# Fitting a helical minibinder to a DUF4326 domain

A tyrosine sat on one helix of the target, a DUF4326 domain-containing protein from a Nitrospinota bacterium, offering its broad aromatic ring to an approaching binder. Around it lay small hydrophobic side chains and acidic aspartates, with a phenylalanine on a strand farther across the site. A 69-residue minibinder was varied against this surface, each variant being made from the best design so far, called here the parent sequence.

Target sequence: MDTTVVNLNDYLEEQGSGFLVRIDRMTKWGNPFRIGQDGDRDAVIEKYRRWLWKKIRNEEVDLYQLADLQGCDLGCHCHPLPCHGDVLARAAEWAARYLDGMPKEVGRGELGYALPEFNHPLA

Starting binder: MSKEELFLRVFKIAARIFKERGLSSRVRYLTKREIRRLFANYSLDEAMRMLPSDAAIERYLDSLIRRFQ

This is the structural model for those sequences.
């Protein structure tokens, strides 16, 4: 079950996963950076990415809350335009894998630190 | 019915139960993880024998929830 970003304005619950989670500015998952004030769309998304992963690295995010987003429909008002939901979906997938432990086919030699890199491709 | 359709049916029943019981993020995540593992490890026929009805699905989910609380 993939983690999907959806637009709240056209979301049909019967077509979704059964798990809709709002990620707009009224929730803790919202992007605090504003287009215009904090840059263009790409800039505010990148600021959100850095901000979120800093909080994850600093243990300021409950990893079970983040992992619980895996497989949910993440509701925003921007989709299909790029938005912070894309970043959040990737972070949720990472958190789920992290909490499941290291990959079984890692071969013992691929163990890393628990903390994500700032520029990790999954972030 | 396909394996994907059965999986979605189980997942939607889980969503209803999670709303009704107000479960923690840990319990919700772990329960969903076990559902995914069941469907990764068993064929459609095996899953249908294990979960032949909504009542069976609810009992399975209840057992998972009890385990993780």
């Amino acid at each position: 079950m993939d983690t999907t970003v959806v637009n709240l304005n056209d979301y049909l619950e019967e077509q979704g996963s059964g798990f809709l989670v709002r990620i707009d500015r009224m929730t803790k998952w919202g992007n605090p950076f504003r287009i215009g004030q904090d840059g263009d769309r790409d800039a505010v998304i990148e600021k959100y990415r850095r901000w979120l992963w800093k909080k994850i690295r600093n243990e300021e995010v409950d990893l079970y809350q983040l992992a619980d987003l895996q497989g949910c429909d993440l509701g925003c008002h921007c989709h299909p335009l790029p938005c912070h939901g894309d970043v959040l979906a990737r972070a949720a997938e990472w958190a789920a894998r992290y909490l499941d432990g290291m990959p079984k086919e890692v071969g013992r030699g691929e163990l890393g630190y628990a903390l994500p890199e700032f520029n990790h491709p999954l972030a | 019915m396909s394996k994907e359709e059965l999986f979605l049916r189980v997942f939607k029943i889980a969503a209803r139960i999670f709303k009704e019981r107000g479960l923690s993020s840990r319990v919700r995540y772990l329960t969903k993880r076990e559902i995914r593992r069941l469907f990764a490890n068993y064929s459609l026929d095996e899953a249908m024998r294990m979960l032949p009805s909504d009542a069976a699905i609810e009992r399975y989910l209840d057992s998972l929830i009890r385990r993780f609380q």

Every structure and every change in binding was a computational prediction, and none was checked by measurement.

In the starting model, the binder's first helix lay along the target's M1, E13, E14, S17 and F19. Its second helix crossed that tyrosine, Y64, and reached the target's D68, Q70 and D100.

## The second helix and the surface around target Y64

The first variant carried R33→N. The binder's R33 had rested against target D100 and formed a salt bridge with it. The predicted call was that binding hardly changed. The asparagine still reached D100, now through a hydrogen bond, which suggested that a neutral polar contact could stand in for the charged pair. The parent sequence kept its arginine.

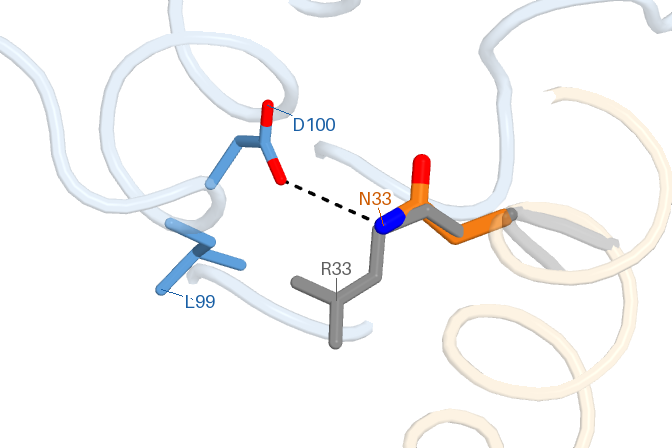
The binder's R33→N mutation near target L99 and D100, with the old side chain in gray, the new one in orange and target residues in blue. The close-ups each come from a single predicted structure, whose polar contacts are dashed; a bond that most other predictions lack is treated as absent in the text.

Next came Y29→F. The binder's Y29 had nestled among target Y64, A67, D68, A96 and L99, with hydrogen bonds to D100 and the backbone of A96. This mutation tended to leave predicted binding alone. Phenylalanine gave up the hydrogen bonds and the D68 contact but held on to Y64, A67, A96 and L99, so the ring seemed to matter more than the hydroxyl. Tyrosine stayed.

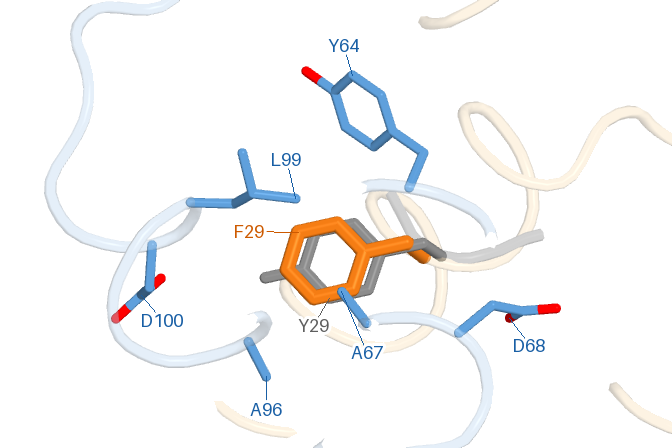
Y29→F on the binder, among target Y64, A67, D68, A96, L99 and D100.

Y29→L put a branched aliphatic side chain where the binder's ring had met target Y64, A67, A96 and L99. Against the parent sequence, it was predicted to lose on binding by a wide margin, and it was dropped. The variant could not be placed reliably on the target, leaving no new contacts to inspect. Leucine is hydrophobic but shorter than an aromatic side chain and not flat, so greasiness alone was probably not enough.

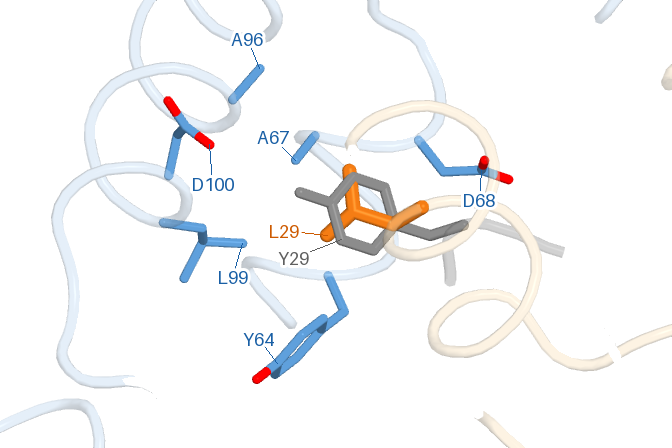
Y29→L on the binder, with target Y64, A67, D68, A96, L99 and D100.

Y29→D brought a short acidic group to the same position, whose tyrosine had touched target D68 and D100 as well as the hydrophobic patch. According to the prediction, this variant bound far worse than the parent sequence. No dependable binding arrangement emerged, and it was set aside. Losing the ring was the likeliest cause, perhaps compounded by a negative charge near the target's aspartates.

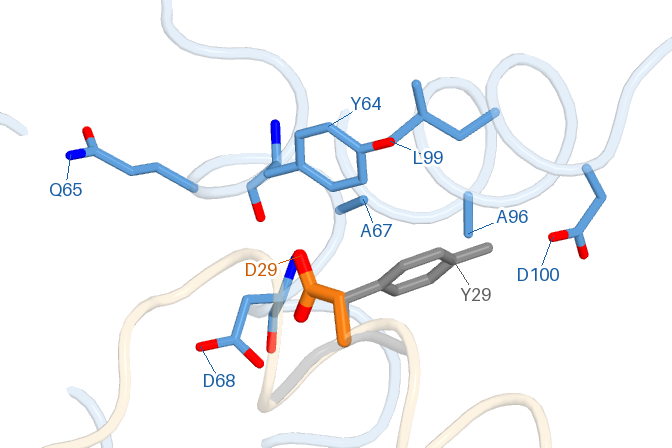
The binder's Y29→D variant laid onto the earlier design's pose, with target Y64, Q65, A67, D68, A96, L99 and D100.

A double variant combined K12→R with Y29→Q. The binder's K12 had touched target S17 and hydrogen-bonded to the backbone of E14, while its Y29 occupied the patch beside target Y64. With both mutations in place, predicted binding fell sharply. The modelled complex was too uncertain to interpret, and neither was kept. Their effects could not be separated, although the loss matched the other variants lacking a ring at position 29.

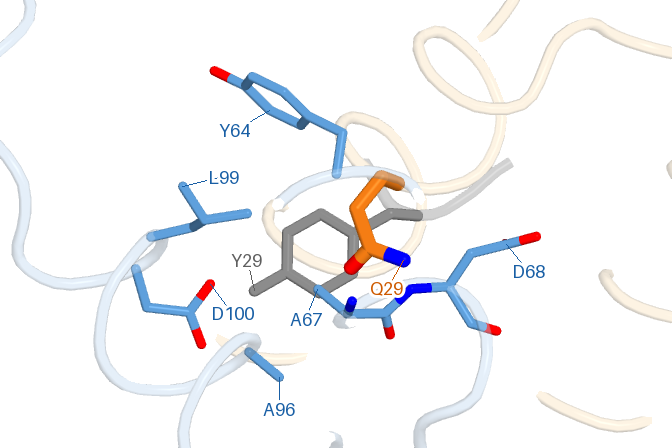
The binder's Y29→Q mutation, with target Y64, A67, D68, A96, L99 and D100.

One helical turn away, S25→D replaced a binder serine that had sat against target Y64 and Q65. The computed change in binding was a large decrease, so the serine remained. The variant had no trustworthy placement on the target. A plausible reading was that this close approach could not accommodate a larger, charged side chain, with nearby target D68 possibly adding repulsion.

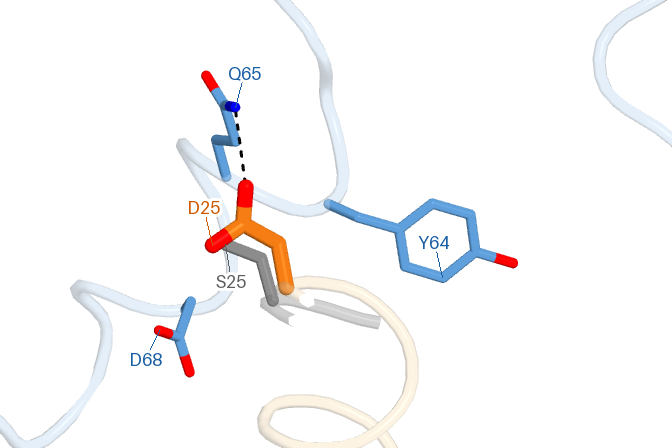
S25→D on the binder, beside target Y64, Q65 and D68.

## The first helix and the target's N-terminal region

L8→Y changed a binder leucine that had leaned on S17 in a target loop. Here the prediction called for reduced binding, and the mutation was not retained. The tyrosine kept S17 and also reached target M1, but the binder's K12 lost its own contact with S17. The bulky ring may have disturbed how the helix lay against the loop.

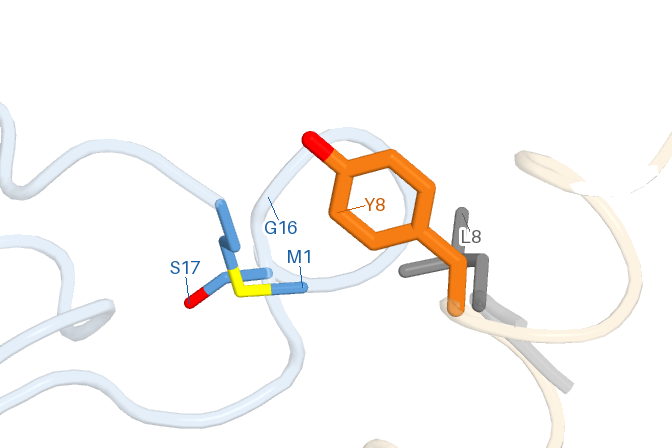
L8→Y on the binder, near target M1, G16 and S17.

L8→I exchanged that same neighbor of target S17 for its isomer, a swap that tended to leave modelled binding where it was. Isoleucine touched target M1 instead of S17, and the salt bridge between binder K19 and target E13 disappeared. An aliphatic side chain of leucine's size seemed easier to accommodate than tyrosine, but it offered no reason to change the parent sequence.

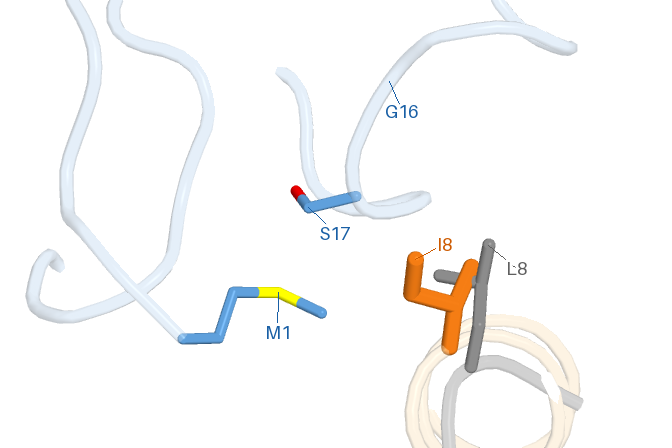
L8→I on the binder, near target M1, G16 and S17.

K19→R altered the binder lysine that had paired with target E13. Set against the parent sequence, it was expected to tie on binding. Arginine preserved the salt bridge and added a hydrogen bond to the backbone of target G18. Such a bond may gain little when water can satisfy the same groups, and the lysine was kept.

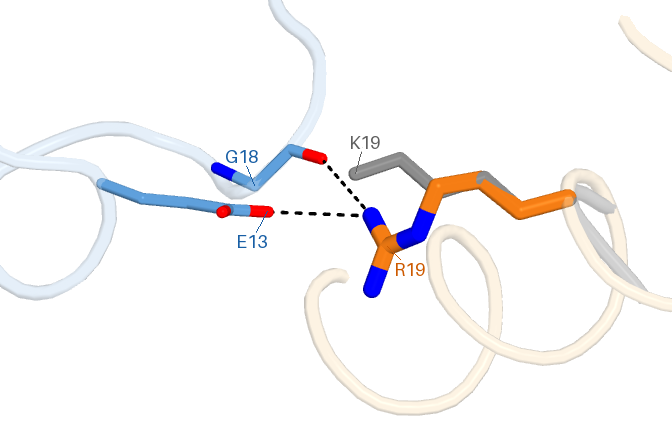
K19→R with the old binder laid onto the new pose, alongside target E13 and G18.

Next door, E20→R reversed the charge of a binder residue that had made no lasting contact with the target. The prediction had this variant binding better than the parent sequence, and it became the new parent. The arginine found no consistent partner either, so direct contacts did not explain the gain. One possibility was that a more positive binder suited the acidic residues of the site at longer range.

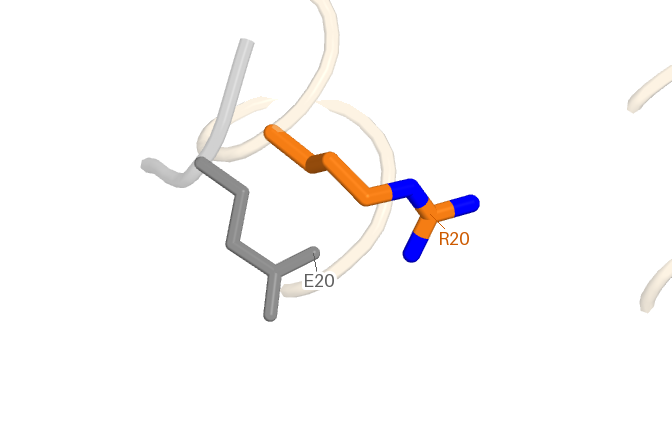
E20→R on the binder, with no target residue close enough to be drawn.

On that background, F11→N replaced a binder ring that had lain against target M1 and F19 with a small amide. With asparagine in place, predicted binding rose greatly, and the mutation joined R20 in the parent sequence.

N11 kept the F19 contact and let go of M1. Along the same helix, binder L8, K12 and A15 lost contacts with target M1, S17 and G18, respectively. Meanwhile, binder Y29 regained its contact with target D68 and its hydrogen bond to D100, both seen at the start but absent from the immediate parent's model. The binder may have settled differently across the site, though these contacts did not fully explain so large a gain.

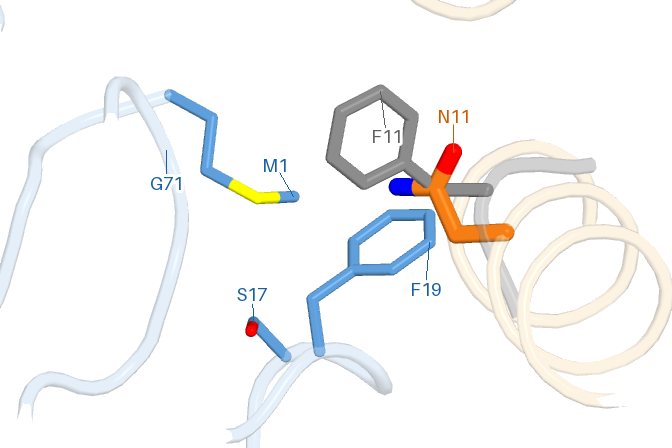
F11→N on the binder, with target M1, S17, F19 and G71.

## The third helix, outside the contact surface

M48→R placed a positive charge on the binder's third helix, where methionine had no regular contact with the target. The computed change in binding was essentially none, and the parent sequence stood. Arginine did not engage the target either. Adding positive charge just anywhere on the binder was apparently not enough to help.

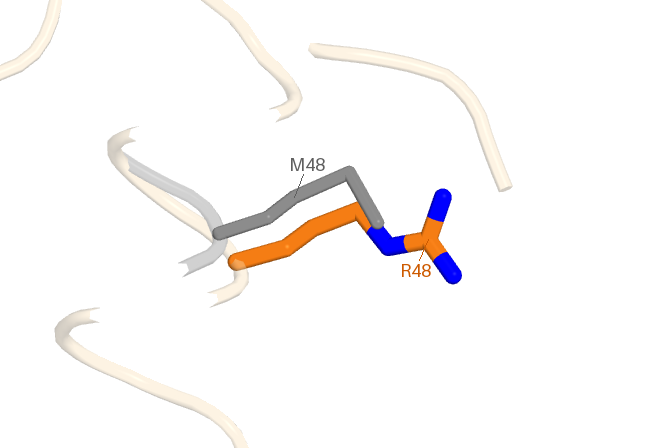
M48→R on the binder, with no target residue within drawing distance.

## Across the site, from target Y64 to F19

S25→K and R36→Y arrived together on the binder's second helix. S25 had adjoined target Y64 and Q65, and R36 had hydrogen-bonded to target Q70. The predicted verdict was a steep reduction in binding. The pair yielded no reliable model of the complex and was discarded. Either mutation could have been responsible, but the result was consistent with S25→D in suggesting little room for a larger, charged residue at position 25.

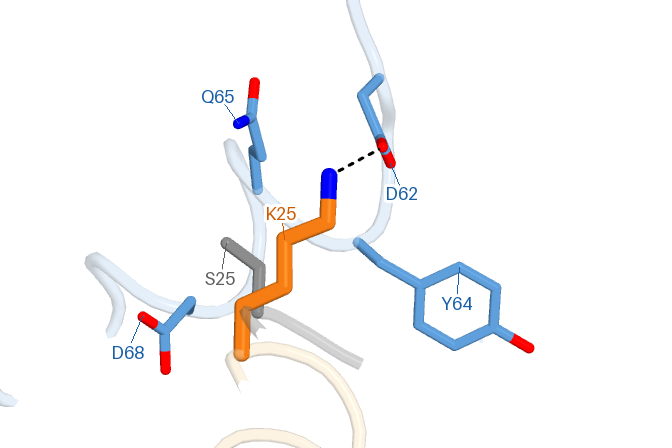
The binder's S25→K mutation, with target D62, Y64, Q65 and D68.

Back on the first helix, N11→W swapped the binder asparagine touching target F19 for the largest aromatic side chain. This tended to leave predicted binding about the same, so asparagine stayed.

Tryptophan spread over target M1, S17, F19 and G71 and hydrogen-bonded to the G71 backbone. Binder L8 shifted from target S17 to M1, while binder K12 gained S17 and a hydrogen bond to the backbone of target G16. Across the site, binder Y29 lost its contact with target D68 and its bond to the A96 backbone. These gains and losses may have cancelled. Because tryptophan matched asparagine, size alone could not explain why phenylalanine had fared worse.

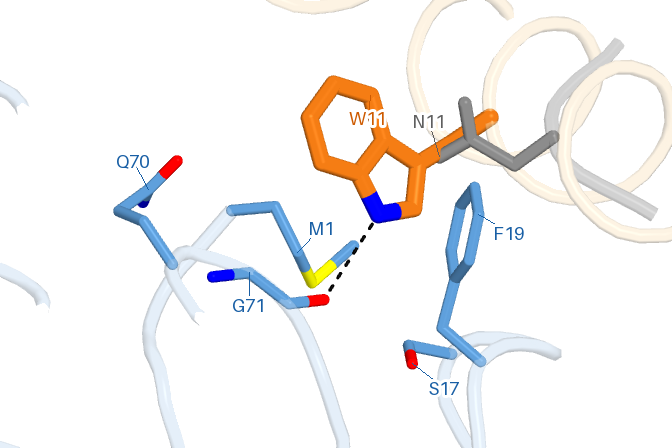
N11→W on the binder, with target M1, S17, F19, Q70 and G71.

## The margins of the second helix

L30→K changed a binder leucine that had only grazed target Y64. Compared with the parent sequence, it was a likely tie in predicted binding and was not carried forward. Lysine lay more fully against Y64, as its long hydrocarbon stem allows, but that peripheral contact seemed to add little.

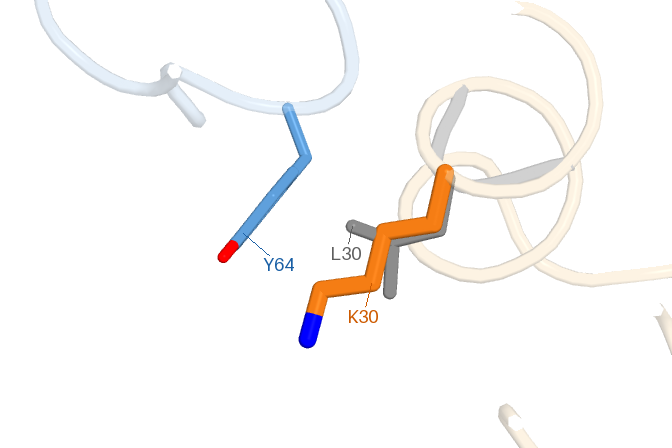
L30→K on the binder, beside target Y64.

Another variant paired S24→E, in the binder loop leading into the second helix, with R37→H farther along that helix. Neither original residue had held a persistent contact with the target. According to the prediction, this variant bound better than the parent sequence, and both mutations were adopted. The new side chains also lacked steady partners, so the contacts offered no explanation, and neither mutation could be credited alone.

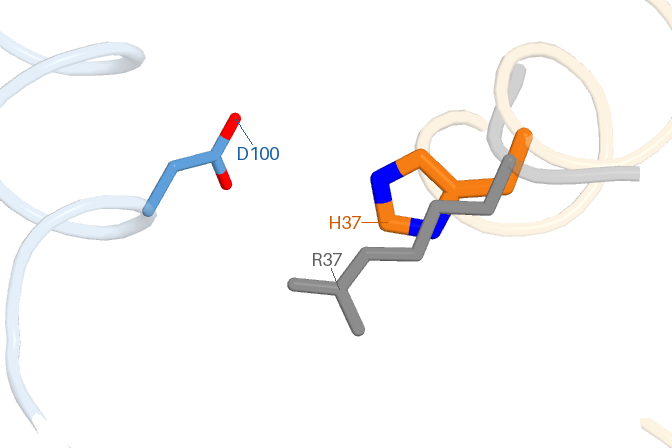
The binder's R37→H mutation, with target D100.

## The whole interface

That variant was the best design overall. It carried F11→N, E20→R, S24→E and R37→H, had a confidently modelled interface, and was predicted to bind far better than the starting binder.

Final binder: MSKEELFLRVNKIAARIFKRRGLESRVRYLTKREIRHLFANYSLDEAMRMLPSDAAIERYLDSLIRRFQ

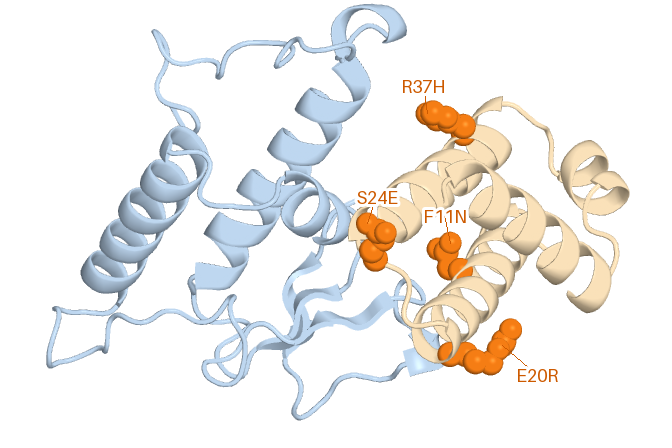
The whole final complex, with the target in pale blue, the binder in pale orange and side chains that differ from the start as orange spheres.

Above all, the predictions favored an aromatic ring at binder position 29, set among target Y64, A67, A96 and L99. Tyrosine and phenylalanine both served. They also favored keeping the small serine at position 25 against target Y64 and Q65. Around these, binder R28 and K32 formed salt bridges with target D68, and binder R36 hydrogen-bonded to target Q70, although none was varied alone. Position 33 could meet target D100 with either arginine or asparagine.

On the first helix, binder N11, A14, A15 and F18 gathered around target F19. The predictions preferred asparagine or tryptophan to phenylalanine at position 11, accepted leucine or isoleucine at 8, and allowed lysine or arginine at 19 opposite target E13. Outside the direct contacts, they favored R20 and the combination of E24 and H37 on the binder.

The changes to avoid, by these predictions, were removing the ring at binder position 29, putting a larger, charged residue at 25, and placing tyrosine at 8.